The target is a YCII-related domain-containing protein from Actinomycetes.

Target sequence: MSKYMLIMRGTDESNAAMMANIDEMMATSRQFIEDLLKAGVYVGAEGLDDPQQGVVVDFSGETPVVTDGPYGETKELFGGYFLVDVASKAEAVEWAKRVPAAPGAKVEVRRVPGSDEVPQ

Starting binder sequence: MKKKKLKKGEKRLTNKQADELLAAMYKILKSMEKAMMALVDKSDKLSEKEKKEEKKKIKKLFDKFKKDLKEIVEFYKEEDN

In silico complex, binder last:
């Protein structure tokens, strides 16, 4: 068993589509949460505030540069996550396919190493 | 109070897990509701009366969904002692 983070990334396309598909998004969200709990694989979740409320600190130059963002950008944006405990990456991917996502959204699947894998 | 039964393979959430899940989902829903309300406010095709009615429908939709999520999470929550 390993923990996998299902990282929900919005785009300009998916943000625009979300309002047109809200009923389906709600139904899919309800079903996804219930399925996670039925399978006993749910570990955690978090949602983020609007992207325009964020700030980016950029270390590319000699000193850090602080900018409001990301907004008005076409970049893929981190919007929240689910953390699941499953037997394999393949199983985590099957769960990711079920995440409530508007057209154009993406789900990135990343393994979260256990605490016992951290060097002393 | 009638205890809820879980099926084979299902696990209960701790109280902390249940609270954290609901809080996370409510944050997401609040952001979505705010975005939908803003779209209604910006419409040039709706009268002020129609905007008010659309906002009422949106609020009702999100309130119902929050209630549904709470019921699901409560079903899987550990029993009170």
């Amino acid at each position: 068993m390993s923990k996998y983070m299902l990282i929900m990334r919005g785009t300009d396309e998916s943000n625009a589509a979300m309002m047109a598909n809200i009923d389906e998004m709600m139904a899919t969200s309800r079903q996804f949460i219930e399925d996670l709990l039925k399978a006993g694989v749910y570990v955690g979740a978090e949602g983020l505030d609007d992207p325009q409320q964020g700030v980016v600190v950029d270390f590319s130059g000699e000193t850090p540069v602080v900018t409001d963002g990301p907004y008005g950008e076409t970049k893929e944006l981190f919007g929240g996550y689910f953390l699941v405990d499953v037997a394999s990456k393949a199983e985590a991917v099957e769960w990711a396919k079920r995440v409530p996502a508007a057209p154009g959204a993406k789900v990135e699947v990343r393994r979260v190493p256990g605490s016992d894998e951290v060097p002393q | 109070m009638k205890k809820k039964k879980l099926k084979k393979g299902e696990k209960r959430l701790t109280n902390k897990q249940a609270d954290e899940l609901l809080a996370a989902m409510y944050k997401i829903l609040k952001s979505m509701e705010k975005a939908m309300m803003a779209l209604v406010d910006k419409s040039d095709k709706l009268s002020e009366k129609e905007k008010k009615e659309e906002k009422k429908k949106i609020k009702k939709l999100f309130d119902k969904f929050k209630k549904d999520l709470k019921e699901i999470v409560e079903f899987y929550k550990e029993e009170d002692n």

All structures and binding outcomes here are computed predictions, and none has been measured.

## Variant 1: L21S, F62V

With L21S in helix 1 and F62V in helix 2, the binder is predicted to bind worse. Serine keeps leucine's contact with target Y42 but loses target L37, valine falls short of target M26, and the binder shifts. Either loss of hydrophobic bulk could be responsible. The starting design remains the running best.

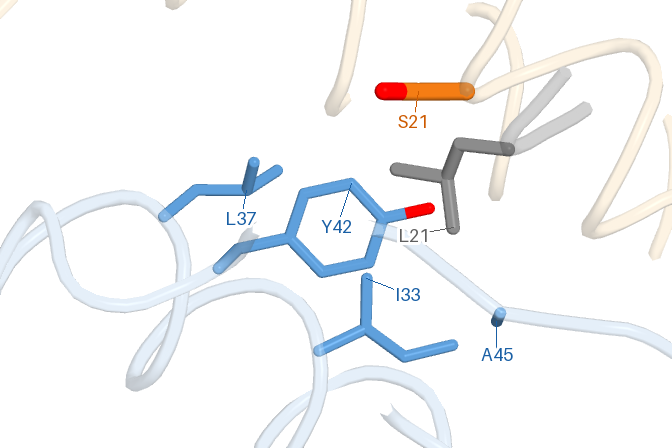
Binder swap L21S, with the old side chain in gray, the new one in orange, and target I33, L37, Y42 and A45 in blue. Each close-up shows one of several predicted models, with close polar atoms joined by dashes; the discussion ignores those that don't recur across predictions.

## Variant 2: G9Q, E10W

The loop swaps G9Q and E10W leave computed binding about the same and are not kept. Binder E10 rested against target K38, which binder G9 grazed, and neither replacement holds a steady contact. These loop contacts appear to contribute little.

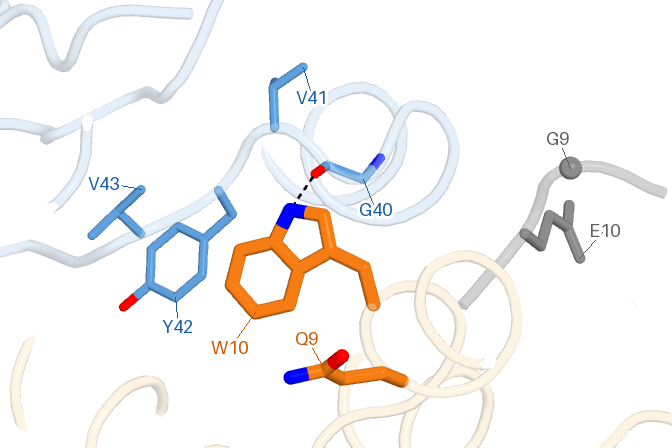
G9Q and E10W near target G40, V41, Y42 and V43, with the old binder overlaid on the new pose.

## Variant 3: L13W, K27N

Pairing L13W in the loop with K27N in helix 1 is predicted to destabilize the complex. Tryptophan covers target L37 and Y42 as leucine did, while asparagine gives up the salt bridge to target E46. The lost charge pair is a plausible cause, though the larger ring may also fit less well.

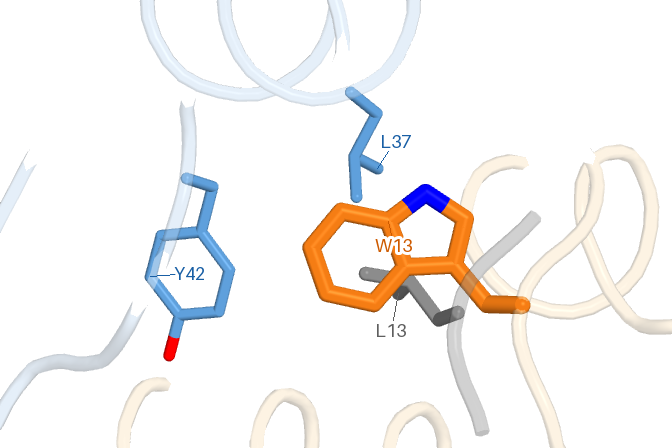
L13W beside target L37 and Y42.

## Variant 4: L21R, I72V

Computed binding goes down with L21R and the helix 2 swap I72V. Valine retains isoleucine's contacts with target R30 and E34. Arginine keeps target L37 but loses target Y42, and the pose changes. A charged side chain probably suits this hydrophobic patch less well than leucine.

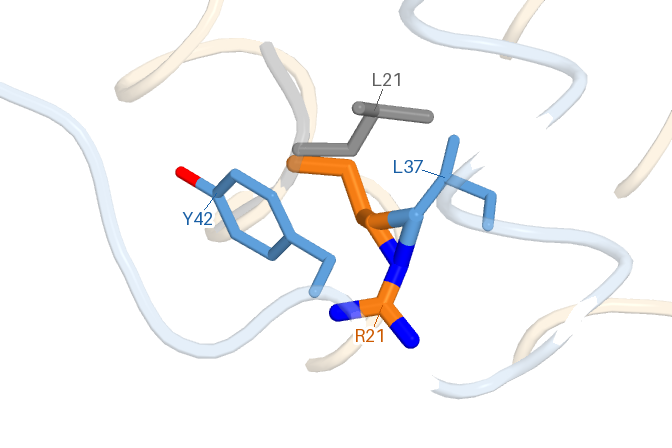
L21R near target L37 and Y42, with the old binder overlaid on the new pose.

## Variant 5: E20G, L39N

The variant carrying E20G and L39N, both in helix 1, is predicted to bind better and becomes the running best. Glycine brushes target Y42 and A45 where glutamate had no steady contact, while asparagine loosens leucine's hold on target M19. Binder Q17 gains a hydrogen bond to the backbone of target V43. Removing the glutamate side chain may let the helix settle closer there, but neither swap is tested alone.

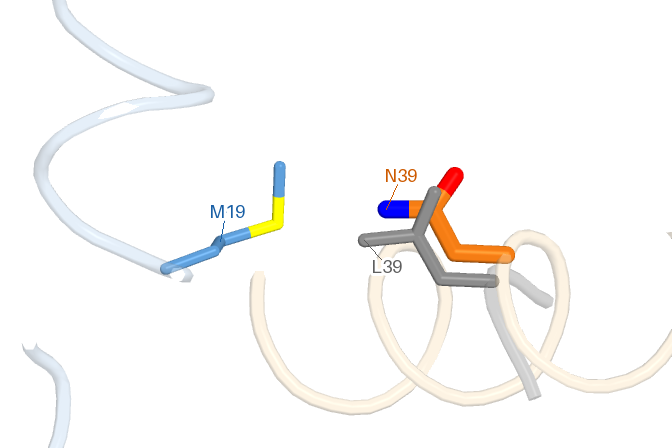
L39N beside target M19.

## Variant 6: A23S, I72L

Adding A23S and I72L is predicted to stabilize the complex, and both join the running best. Binder position 23, in helix 1, has no steady contact before or after. At binder position 72, leucine keeps target E34 and trades target R30 for I33, while binder D68 loses its salt bridge to target R30. Leucine's different branching may give a better hydrophobic fit, although an indirect effect of serine is possible.

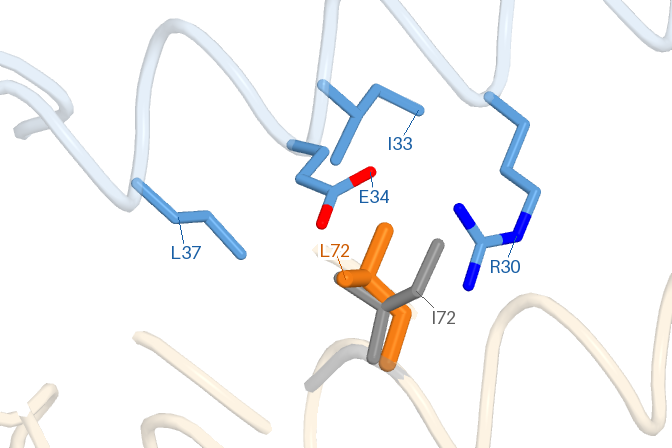
I72L among target R30, I33, E34 and L37.

## Variant 7: F65I, Y76E

Computed binding drops sharply with F65I and Y76E in helix 2. Binder F65 lay against target M26 and R30, but isoleucine only grazes the methionine. Binder Y76 covered target L37 and K38, whereas glutamate, in a shifted pose, pairs with target R30 close to the like charge of target E34. The salt bridge apparently cannot make up for the lost aromatic packing.

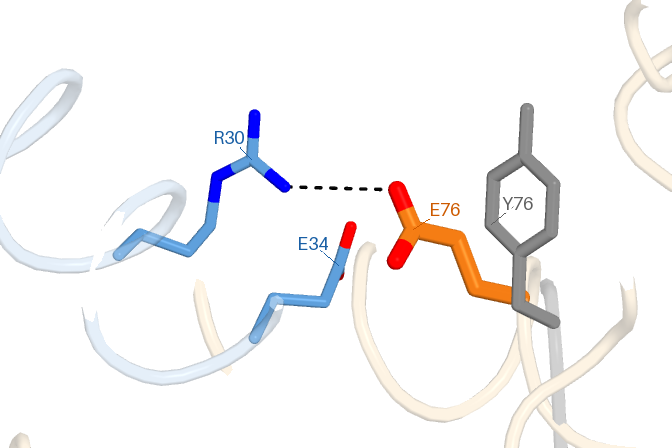
Y76E near target R30 and E34, with the old binder overlaid on the new pose.

## Variant 8: K30Y, M36A

With K30Y and M36A in helix 1, the design is predicted to bind worse. Neither residue at binder position 30 engages the target. Binder M36 nestled against target M19 and I22, which alanine scarcely reaches, so reduced hydrophobic coverage is the likelier explanation.

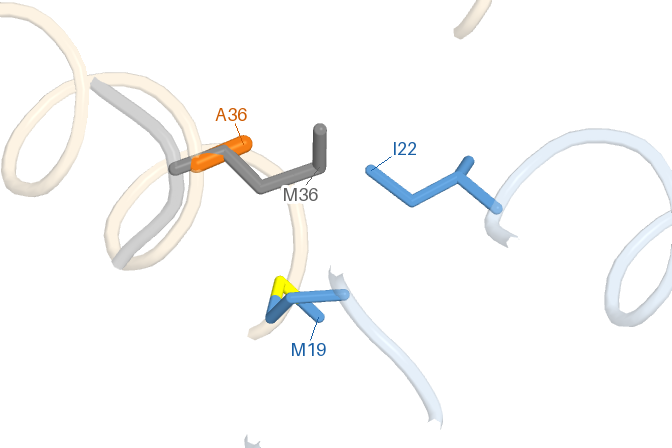
M36A beside target M19 and I22.

## Variant 9: M32Q, L61K

M32Q in helix 1 and L61K in helix 2 make little difference to predicted binding, so the running best stands. Both positions lose target I22, but glutamine still meets target M18, and lysine keeps target M26 while adding a salt bridge to target D23. Long polar side chains may preserve enough packing for the new charge pair to offset the loss.

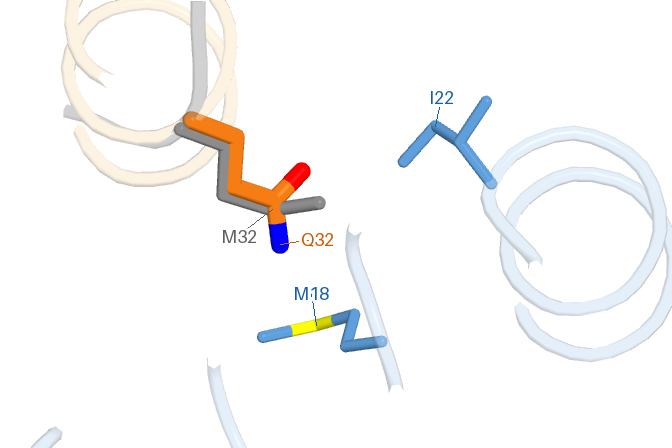
M32Q beside target M18 and I22.

## Variant 10: Q17T, L72S

Together, Q17T in helix 1 and L72S are predicted to destabilize the complex. Threonine still touches target Y42 but lacks glutamine's hydrogen bonds to the backbone of target Y42 and V43. Serine hydrogen-bonds to target R30 and E34 but loses leucine's contact with target I33. The new polar contacts seem not to repay these losses.

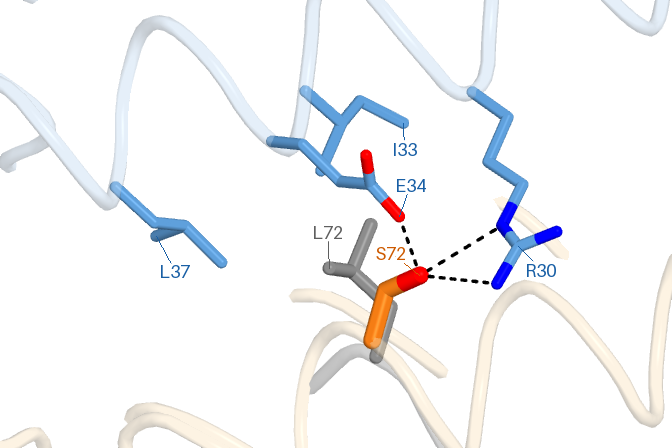
L72S among target R30, I33, E34 and L37.

## Variant 11: K27S, L72R

Computed binding falls with K27S and L72R. Serine replaces the salt bridge to target E46 with a hydrogen bond to the backbone of target G79, and the binder moves. Arginine pairs with target E34, but leaves target I33 and sits near the positive target R30. With opposite charges so close on the target, attraction to one may bring repulsion from the other.

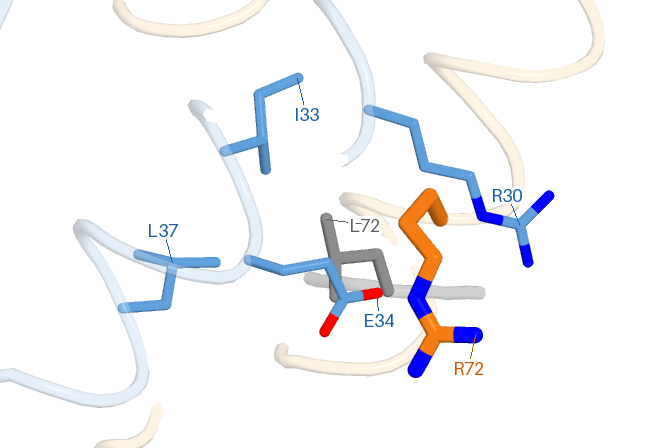
L72R among target R30, I33, E34 and L37.

## Variant 12: K2A, F65H

The K2A and F65H variant is predicted to bind worse. Binder position 2, in the loop, has no steady contact either way. Histidine keeps phenylalanine's contact with target M26 but loses target R30, suggesting that a smaller, more polar ring covers this surface less well. Farther away, binder Q17 also loses hydrogen bonds.

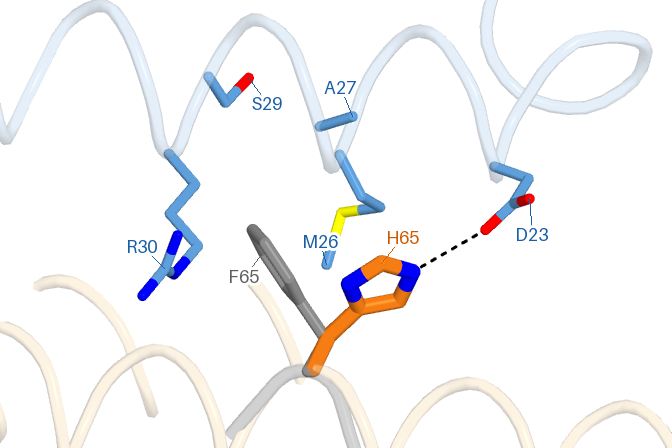
F65H with target D23, M26, A27, S29 and R30.

## Variant 13: Q17F, L72V

Combining Q17F with L72V is predicted to destabilize the complex greatly. Phenylalanine's side chain cannot form glutamine's hydrogen bonds and only skims target Y42 and V43. Valine keeps target E34 but meets target R30 in place of I33. Losing the polar anchor and shortening the hydrophobic side chain may both contribute.

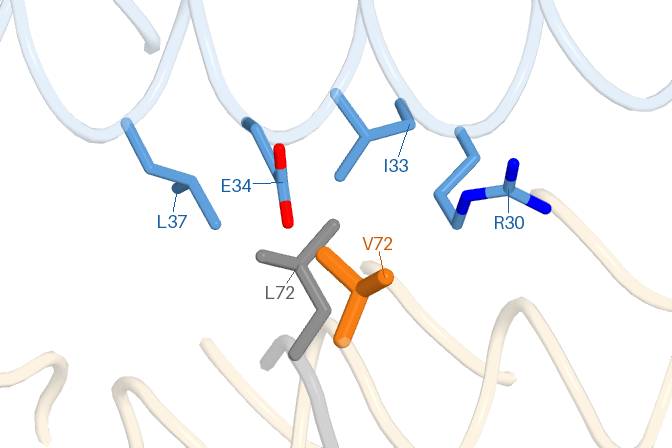
L72V among target R30, I33, E34 and L37.

## Variant 14: A24G, N39D

Computed binding goes down steeply with A24G and N39D in helix 1. Alanine sat snugly against target A45 and E46, which glycine touches only lightly, while aspartate makes firmer contact with target M19 than asparagine did. Binder Q17 loses hydrogen bonds too. Glycine may cost both packing and helix stability, but the contacts do not fully explain so large a drop.

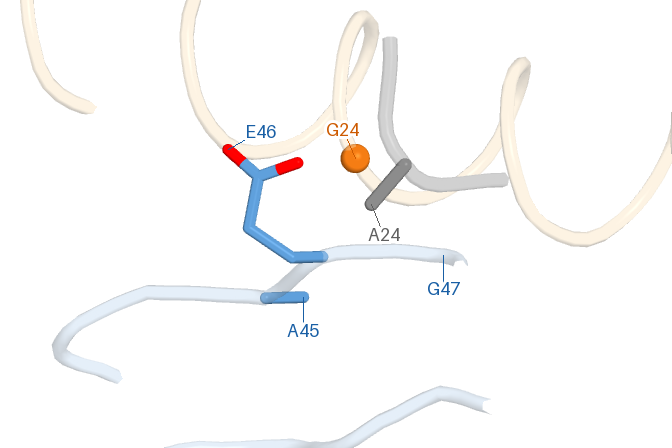
A24G beside target A45, E46 and G47.

## Variant 15: E10Y, D68P

With E10Y and D68P, the binder is predicted to bind far worse. Tyrosine leans on target K38 more than glutamate did, and proline, like aspartate, only grazes target R30. These contacts explain little. Proline lacks a backbone NH and may distort helix 2, which would fit the altered pose.

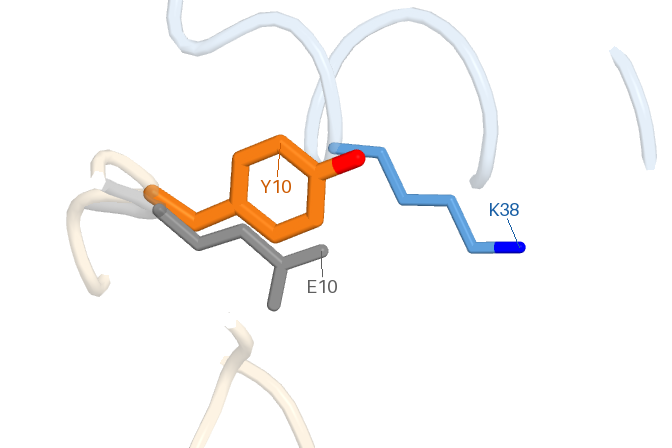
E10Y beside target K38.

## Variant 16: L13F, L72E

L13F and L72E lower computed binding by a wide margin. Phenylalanine keeps target L37 and Y42 and adds target I33. Glutamate leaves that isoleucine and forms a salt bridge with target R30, close to the negative target E34. The pose shifts, and binder F62 loses target M26. This may mirror the charge conflict of L72R, though L13F could share the blame.

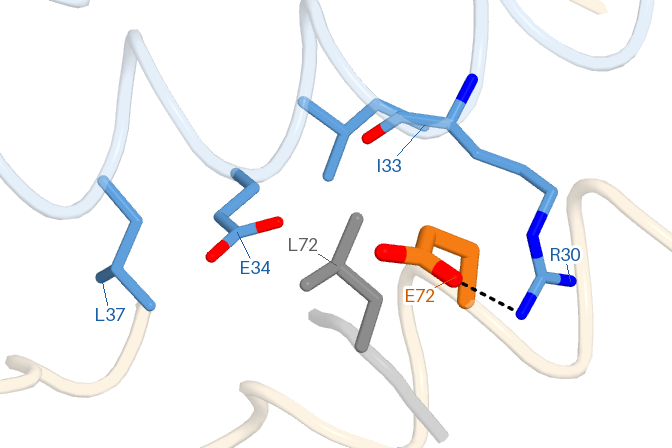
L72E among target R30, I33, E34 and L37.

## What the predictions favor

The best design overall is variant 6, which carries E20G, A23S, L39N and I72L and is predicted to bind far better than the start.

Final binder sequence: MKKKKLKKGEKRLTNKQADGLLSAMYKILKSMEKAMMANVDKSDKLSEKEKKEEKKKIKKLFDKFKKDLKELVEFYKEEDN

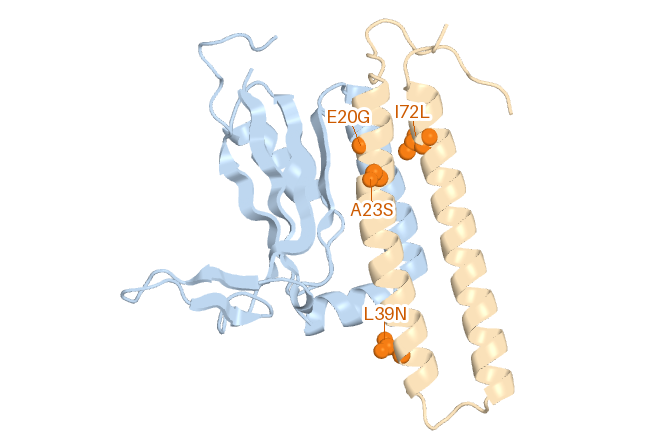
The final complex, with the target in pale blue, the binder in pale orange and side chains changed from the start as orange spheres.

Because swaps came in pairs, preferences at single positions are inferences. The predictions favor broad hydrophobic coverage of the target: binder L13 and L21 on target L37 and Y42, binder M36 on target M19 and I22, and binder M25 and L72 on target I33. Aromatic rings suit binder positions 62 and 65, over target M26, and binder position 76, over target L37 and K38.

Along target Y42 to G47, they favor a close fit with polar anchors. On the binder, that means glutamine at 17 to hydrogen-bond to the target backbone, glycine at 20, alanine at 24, and lysine at 27 to pair with target E46. Binder positions 9 and 10 seem more tolerant, and 32 and 61 accept long polar side chains.

The predictions argue against shrinking the main hydrophobic side chains, placing proline within helix 2, or giving up packing for a charge at binder positions 21, 72 or 76. Between target R30 and E34, where either charge meets a like neighbor, they favor a leucine that reaches target I33.